# Designing a minibinder against uracil phosphoribosyltransferase

This site on bacterial uracil phosphoribosyltransferase asks a binder to cover greasy surface while accommodating the charges scattered around it. The target's strands expose Tyr109, Tyr120 and Tyr121, with Glu112 and Lys123 nearby. Beside them lies a hydrophobic patch of Leu84, Val88, Ile212 and Phe213, bordered by Arg37, Arg85 and Asp92.

Target sequence: MPIQISNHPNLRVFEHPVIKDKLTRIRNAKTPPSAFRRLLNEIAGLMFFQMSRNFQTVEVPVETPIEKTTGFNLAHQLTLVPILRAGVGMTDGVMAMIPEARVGHIGLYRDEKTKQPVPYYCKLPKDIAKGPVLLIDPMLATGGSAAFAATVLTDEYKCKEIQMMCLVASPEGVEKMQAEHPNLLIYAASLDRCLNENGYILPGLGDAGDRIFGTI

Starting binder: MSRREYEMSRRNARRIIRYARGMAEFGEITEEEKREIFRNVAKLYDPDIPDEDLDDDDLDIYFFLRLR

Computed backbone of the complex, before any changes:
Amino acid sequence: MPIQISNHPNLRVFEHPVIKDKLTRIRNAKTPPSAFRRLLNEIAGLMFFQMSRNFQTVEVPVETPIEKTTGFNLAHQLTLVPILRAGVGMTDGVMAMIPEARVGHIGLYRDEKTKQPVPYYCKLPKDIAKGPVLLIDPMLATGGSAAFAATVLTDEYKCKEIQMMCLVASPEGVEKMQAEHPNLLIYAASLDRCLNENGYILPGLGDAGDRIFGTI
Amino acid sequence: MSRREYEMSRRNARRIIRYARGMAEFGEITEEEKREIFRNVAKLYDPDIPDEDLDDDDLDIYFFLRLR
């Protein structure tokens, strides 16, 4: 059960003891990439189960080997949108829970001259707006990339049901998202203390992309 | 100067190409998605690149020569 944070009304933080245990292990600087990826996907699946509690269903007929009965399917097509590179490290964990989901991708880089996010890749289902969208990035640091991606989803693709999943968030990143997307819910395993002068989350876990892919 | 404002630096191009290769090697994106990223990076790094040089076979050679 995620907890609403009073100073950050759109943020939900998971206080579950299993998530806390896995998060502690993933923070450990000595955790190797394979264990890092495993833990990340486990946490992603656990968070997804809880945050999807309000997804709509429709009744459908189903025939068991014994008899016909009424079941329930999700009413709408979920699309996962990991922000490249690090976001793809959480995708499989969510897909294990809902293999029918579609996966889009948004890749952004920071322009060295303007310091603004610039897309190098954006491939999303044409009808993405017909269902819920889960924006995924393990690190909500400055919030620049997440806010830009959310703006693409709302303004270009006309998505109306967007939520974000991250592993660790900074107060600065949450505030950025709240200012630009006040109705977008953010789910995190932790709200960390702050950013350092280089934009790293403290205490954080280092660079999630490097830890996922072993490029430290 | 809109073109220069959005042109990708050599450093960013090298990083994104390396990231796309890694993601494909780990099975996180498909080979076709990797190639689409390559084409996009080529256009961002070299906005005047001729369309014929965007062929998938030419892009591996292009990046080997231009970014290494």

The 68-residue binder met this surface mainly through its first two helices and adjoining loops. All structures and binding changes described here came from a prediction model, and none was measured. Each design was compared with the template, meaning the best binder up to that point.

## Design 1: Glu5Asp + Arg11Glu

Glu5Asp + Arg11Glu left predicted binding about the same, and the starting binder remained the template. Loop position 5 had no consistent target contact with either acid. In helix 1, Arg11 had only grazed the target's Glu112. Its replacement put like charges close together, apparently at little cost.

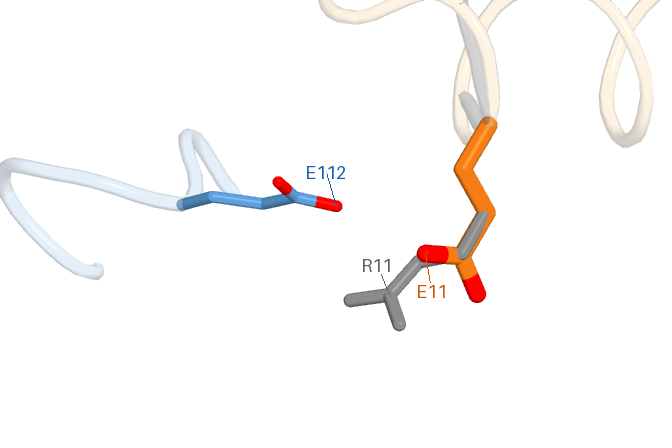
Arg11Glu beside the target's Glu112, with the old side chain gray, the new one orange and target residues blue. Throughout, dashed lines are the polar contacts of just the one model drawn; the text follows the consensus of the predictions, so the two can differ.

## Design 2: Glu5Leu + Arg15Phe

With Glu5Leu + Arg15Phe, the binder was predicted to bind far worse, and the model could not place it confidently. Glu5 had made no steady contact, and Arg15 in helix 1 had just brushed the target's Tyr109. Both edits traded charge for hydrophobic surface, but such sparse contacts do not explain the drop.

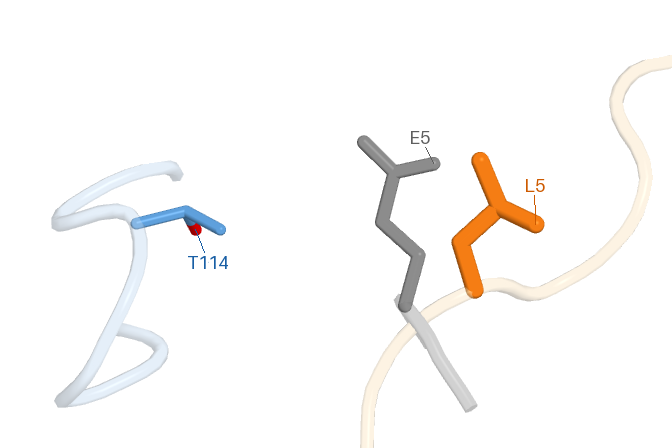
Glu5Leu, shown with the target's Thr114.

## Design 3: Tyr19Trp + Glu33Lys

Tyr19Trp + Glu33Lys was predicted to bind worse. Trp19 in helix 1 rested against the target's Arg85, as the tyrosine had. In helix 2, Glu33 had lightly touched the target's His105 and Tyr121, whereas Lys33 packed against the first and hydrogen-bonded to the second. However, it also brought positive charge near the target's Lys123, and binder Ile29 lost its packing on His105. Repulsion may have contributed, though the edits were not separated.

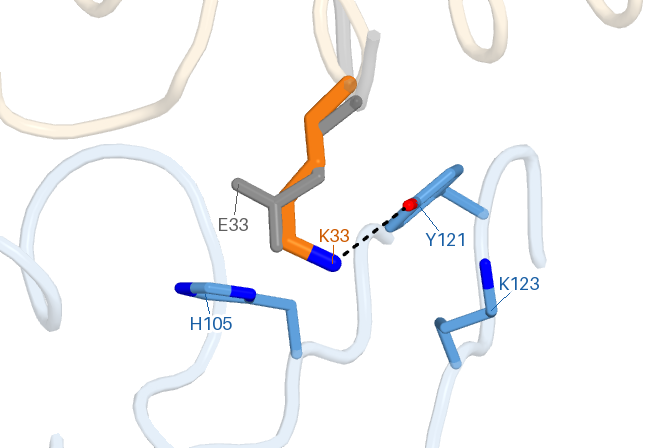
Glu33Lys with the target's His105, Tyr121 and Lys123.

## Design 4: Glu36Arg + Asn40Gln

Predicted binding was far worse for Glu36Arg + Asn40Gln, which yielded no reliable pose. In the template's helix 2, Glu36 packed against and hydrogen-bonded to the target's Tyr121 while forming a salt bridge with Lys123. Asn40 hydrogen-bonded to the backbone of the target's Tyr120. Arginine would turn the salt bridge into repulsion, and the longer glutamine might overshoot its partner.

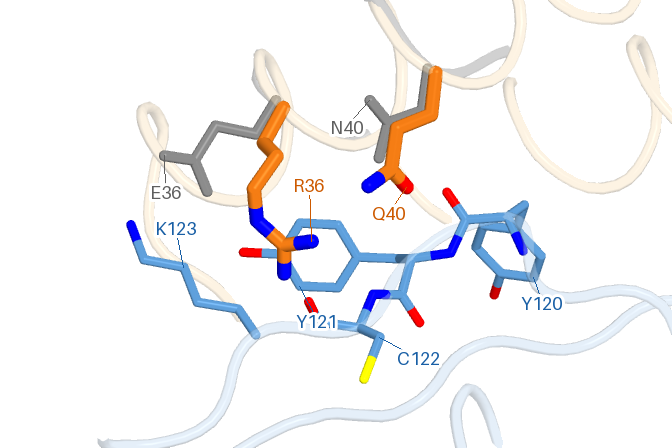
Glu36Arg + Asn40Gln laid onto the template's pose, with target residues Tyr120 to Lys123.

## Design 5: Phe26Met + Leu44Met

Phe26Met + Leu44Met was predicted to bind better and became the template. Met26 in helix 1 kept the phenylalanine's contacts with the target's Arg37 and Phe213. In helix 2, Leu44 had packed against the target's Tyr120, and Met44 reached Tyr109 as well. Flexible, unbranched methionine may have fitted these surfaces more easily, although neither edit can take the credit alone. The gain came despite binder Ile29 loosening its contact with the target's His105.

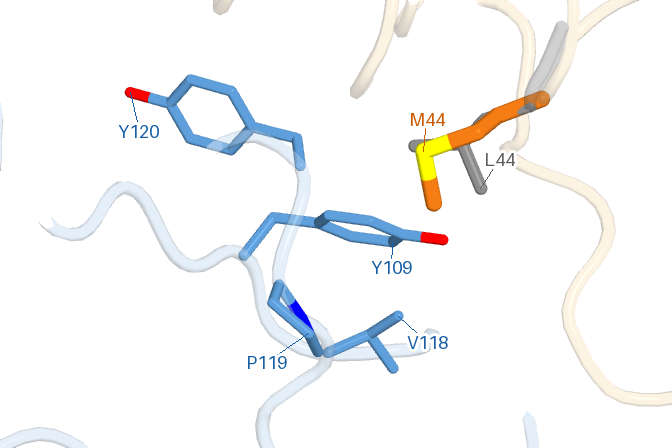
Leu44Met with the target's Tyr109, Val118, Pro119 and Tyr120.

## Design 6: Tyr19Asp + Glu33Tyr

The model predicted that Tyr19Asp + Glu33Tyr would bind far worse than the new template. Asp19 preserved the packing against the target's Arg85 and added a salt bridge. Tyr33 lay against the target's His105 and Tyr121, which Glu33 had only skimmed. These favorable-looking contacts do not account for the result, although losing an acid near the target's Lys123 could have mattered.

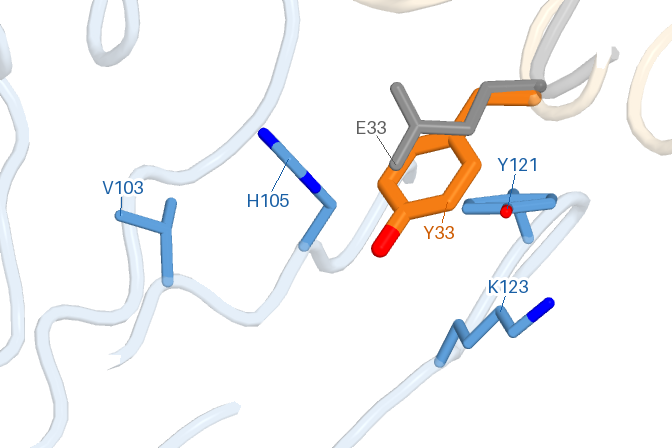
Glu33Tyr with the target's Val103, His105, Tyr121 and Lys123.

## Design 7: Ile29Ser + Glu36Trp

Ile29Ser + Glu36Trp was predicted to bind far worse, with no trustworthy placement. Ile29, in the loop between helices 1 and 2, had made only glancing contact with the target's His105. Glu36 seemed the greater loss, since tryptophan cannot reproduce its salt bridge to the target's Lys123 and is much bulkier beside Tyr121.

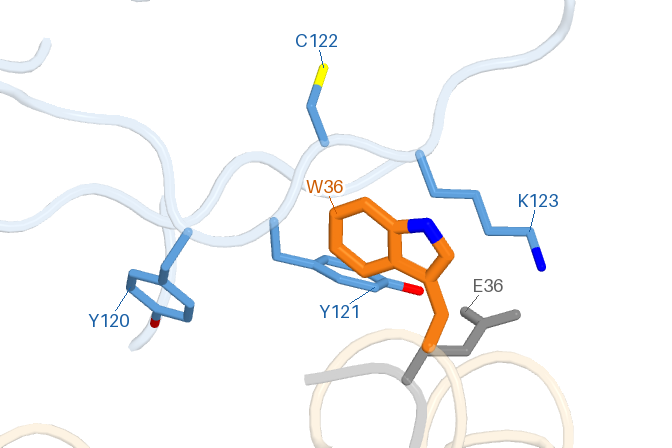
Glu36Trp laid onto the template's pose, with target residues Tyr120 to Lys123.

## Design 8: Met8Phe + Asn12Trp

For Met8Phe + Asn12Trp, the prediction was far worse binding. Phe8, in the N-terminal loop, packed against the target's Tyr109 as methionine had. Trp12 in helix 1 retained the asparagine's Tyr109 contact and hydrogen bond to the target's Arg110 backbone, while adding packing against Arg110 and Glu112. Binder Tyr6, however, lost a backbone hydrogen bond to Tyr109. The larger rings may have disturbed the loop, but the contacts leave the size of the drop unexplained.

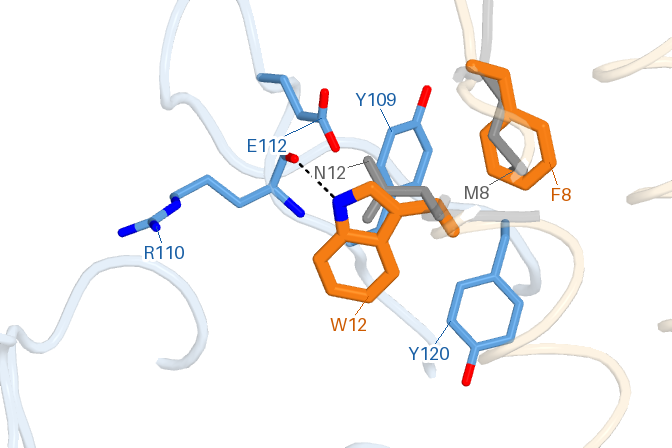
Asn12Trp + Met8Phe with the target's Tyr109, Arg110, Glu112 and Tyr120.

## Design 9: Glu36Phe + Ile37Tyr

Glu36Phe + Ile37Tyr was also predicted to bind far worse, and its pose was uncertain. Phenylalanine could provide neither Glu36's hydrogen bond to the target's Tyr121 nor its salt bridge to Lys123. Next along helix 2, Ile37 had nestled against the target's Tyr120 and Tyr121, where another ring might not fit.

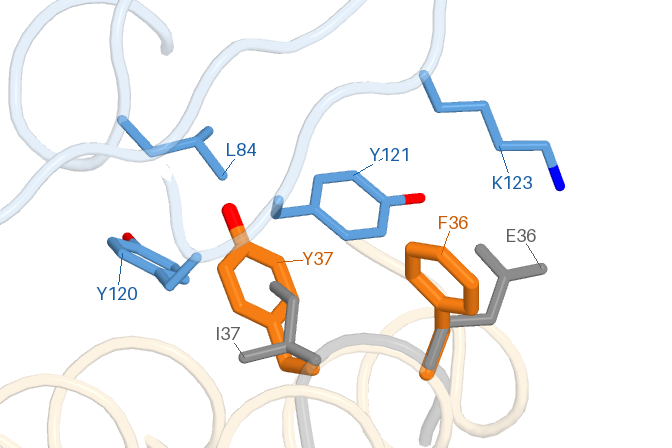
Ile37Tyr + Glu36Phe laid onto the template's pose, with the target's Leu84, Tyr120, Tyr121 and Lys123.

## Design 10: Arg11Ile + Ile16Tyr

Arg11Ile + Ile16Tyr made predicted binding far worse. Ile11 gave up the arginine's faint contact with the target's Glu112. Tyr16 in helix 1 packed against the target's Tyr109 and Tyr120, like the isoleucine, but its neighbors shifted. Binder Asn12 lost its hold on Tyr109 and the Arg110 backbone, hydrogen-bonding to Glu112 instead. The backbone hydrogen bond to Tyr109 passed from binder Tyr6 to Glu7, and Ile29 regained its packing on the target's His105. This rearrangement suggested crowding at position 16.

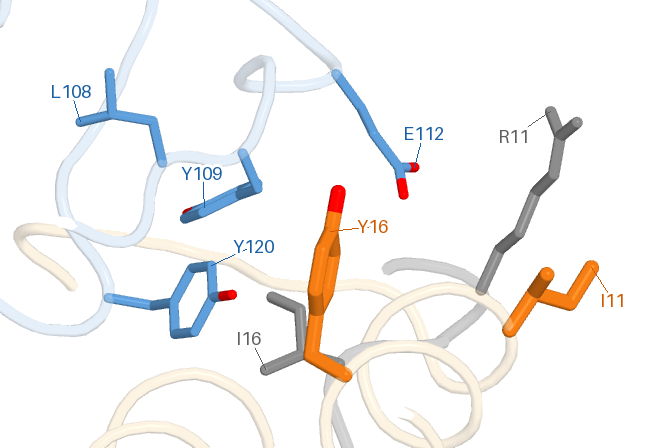
Ile16Tyr + Arg11Ile with the target's Leu108, Tyr109, Glu112 and Tyr120.

## Design 11: Arg15Ile + Ile37Tyr

The Arg15Ile + Ile37Tyr design was predicted to bind far worse, without a dependable pose. It kept Glu36, yet still replaced Arg15, at the edge of the target's Tyr109, and Ile37, against the target's Tyr120 and Tyr121. Crowding by tyrosine was again plausible. However, replacing Arg15 had also accompanied the drop in design 2, so either edit could have been responsible.

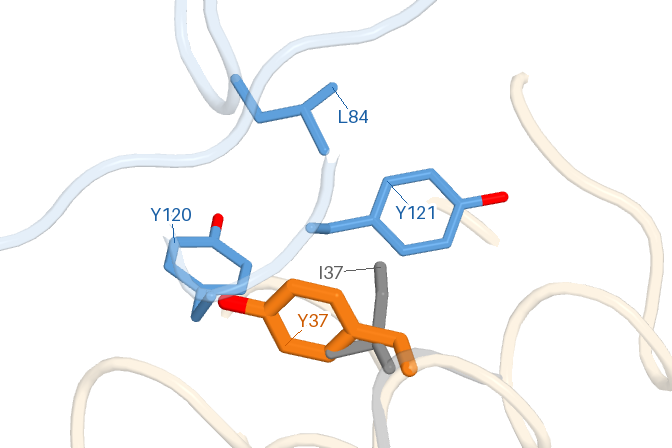
Ile37Tyr laid onto the template's pose, with the target's Leu84, Tyr120 and Tyr121.

## Design 12: Arg3Phe + Glu28Phe

Arg3Phe + Glu28Phe was predicted to bind better, making it the next template. Arg3 in the N-terminal loop had lacked a steady partner, whereas Phe3 settled against the target's Pro119, Tyr120 and Tyr121. Binder Met1 also gained contacts with the target's Pro119, Cys122 and Val152.

In the loop after helix 1, Glu28 had lain against the target's Val88 and Phe213, close to the like-charged Asp92. Phe28 kept that packing, reached Ile212 and removed the charge conflict. Together, the edits probably buried enough hydrophobic surface to outweigh the hydrogen bonds lost from binder Tyr6, Ser9 and Asn12 to the target's Tyr109, Glu112 and Arg110, respectively.

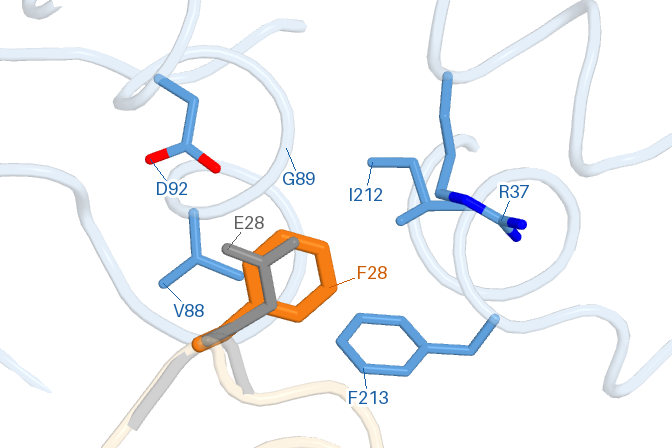
Glu28Phe with the target's Arg37, Val88, Gly89, Asp92, Ile212 and Phe213.

## Design 13: Met8Ile + Tyr19Asp

Met8Ile + Tyr19Asp was predicted to bind about as well as the template, which stayed in place. Ile8 maintained the packing against the target's Tyr109, Asp19 again added a salt bridge to the target's Arg85, and binder Met23 picked up contact with the target's Val88. Tolerance of Asp19 here cast suspicion on Glu33Tyr in design 6, although the template and partner edit differed.

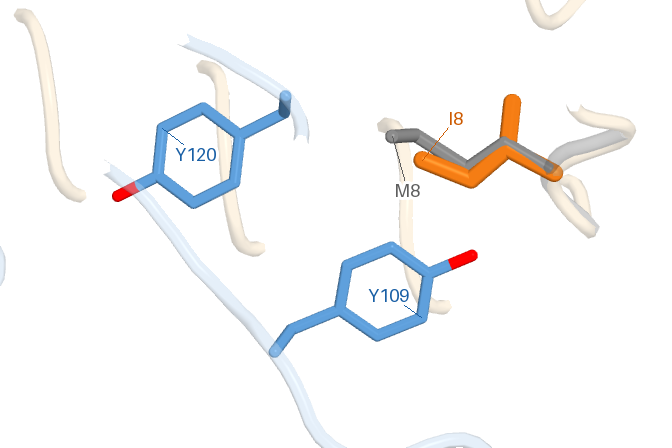
Met8Ile with the target's Tyr109 and Tyr120.

## Design 14: Ile16Val + Asp60Met

Ile16Val + Asp60Met brought no clear change in predicted binding and was not carried forward. The smaller valine still reached the target's Tyr109 and Tyr120, though binder Asn12 lost its hydrogen bond to the target's Glu112. Position 60, in helix 4, had no steady target contact before or after. Position 16 thus seemed to accept shrinking more readily than enlargement.

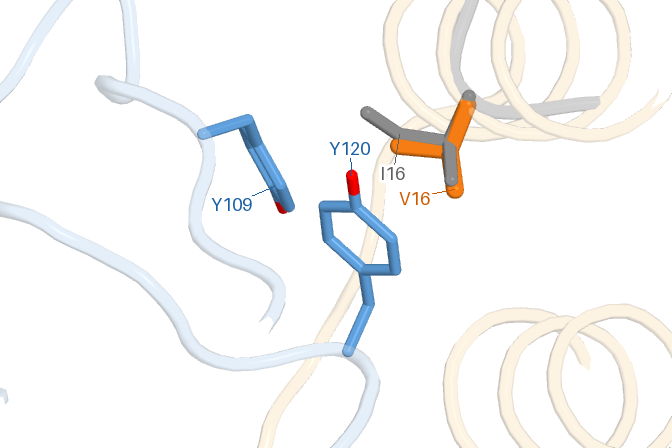
Ile16Val with the target's Tyr109 and Tyr120.

## Design 15: Met8Ile + Asn12Thr

With Met8Ile + Asn12Thr, predicted binding was essentially unchanged, so the template was kept. Ile8 left the target's Tyr109 and only grazed Val118. Thr12 stayed against Tyr109 but lacked the asparagine's hydrogen bond to the target's Glu112, and binder Glu36 lost its hydrogen bond to the target's Tyr121. Possibly in compensation, binder Arg15 and Tyr19 packed against Tyr109, with Arg15 also hydrogen-bonding to it.

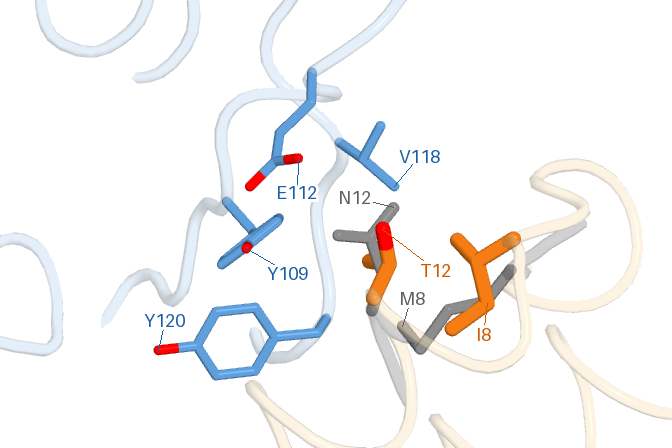
Asn12Thr + Met8Ile with the target's Tyr109, Glu112, Val118 and Tyr120.

## What the target wants

The best binder overall was design 12, carrying Arg3Phe + Phe26Met + Glu28Phe + Leu44Met. It was predicted to bind better than the starting binder, with a confidently modelled interface.

Final binder: MSFREYEMSRRNARRIIRYARGMAEMGFITEEEKREIFRNVAKMYDPDIPDEDLDDDDLDIYFFLRLR

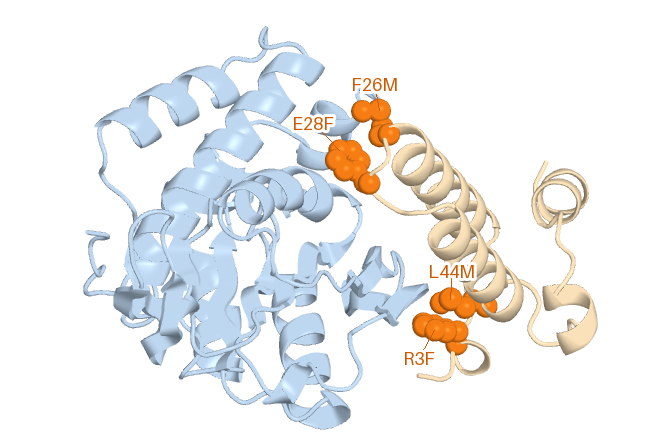
The final complex, with the target pale blue, the binder pale orange and side chains changed from the start as orange spheres.

The predictions favored hydrophobic cover on both parts of the site. Binder Met23, Met26 and Phe28 lay over the patch around the target's Phe213. Along the target's strands, binder Met1 and Phe3 covered the area around Pro119, while Ile16, Ile37 and Met44 supplied aliphatic packing against Tyr120 and its neighbors.

They also favored keeping the polar face of helix 2: Glu36 for the target's Tyr121 and Lys123, Asn40 for the Tyr120 backbone, and Glu33 for His105. Every design replacing Glu33 or Glu36 was predicted to bind worse, though always with a second edit present.

With the same caveat, the predictions argued against large rings at binder positions 12, 16 and 37, hydrophobic replacements for Arg15, and positive charge near the target's Lys123. Smaller side chains were tolerated at 12, 16 and 19 in the final template. Aromatic residues looked most useful in the loops at 3 and 28, where they replaced charges and reached hydrophobic surface on the target.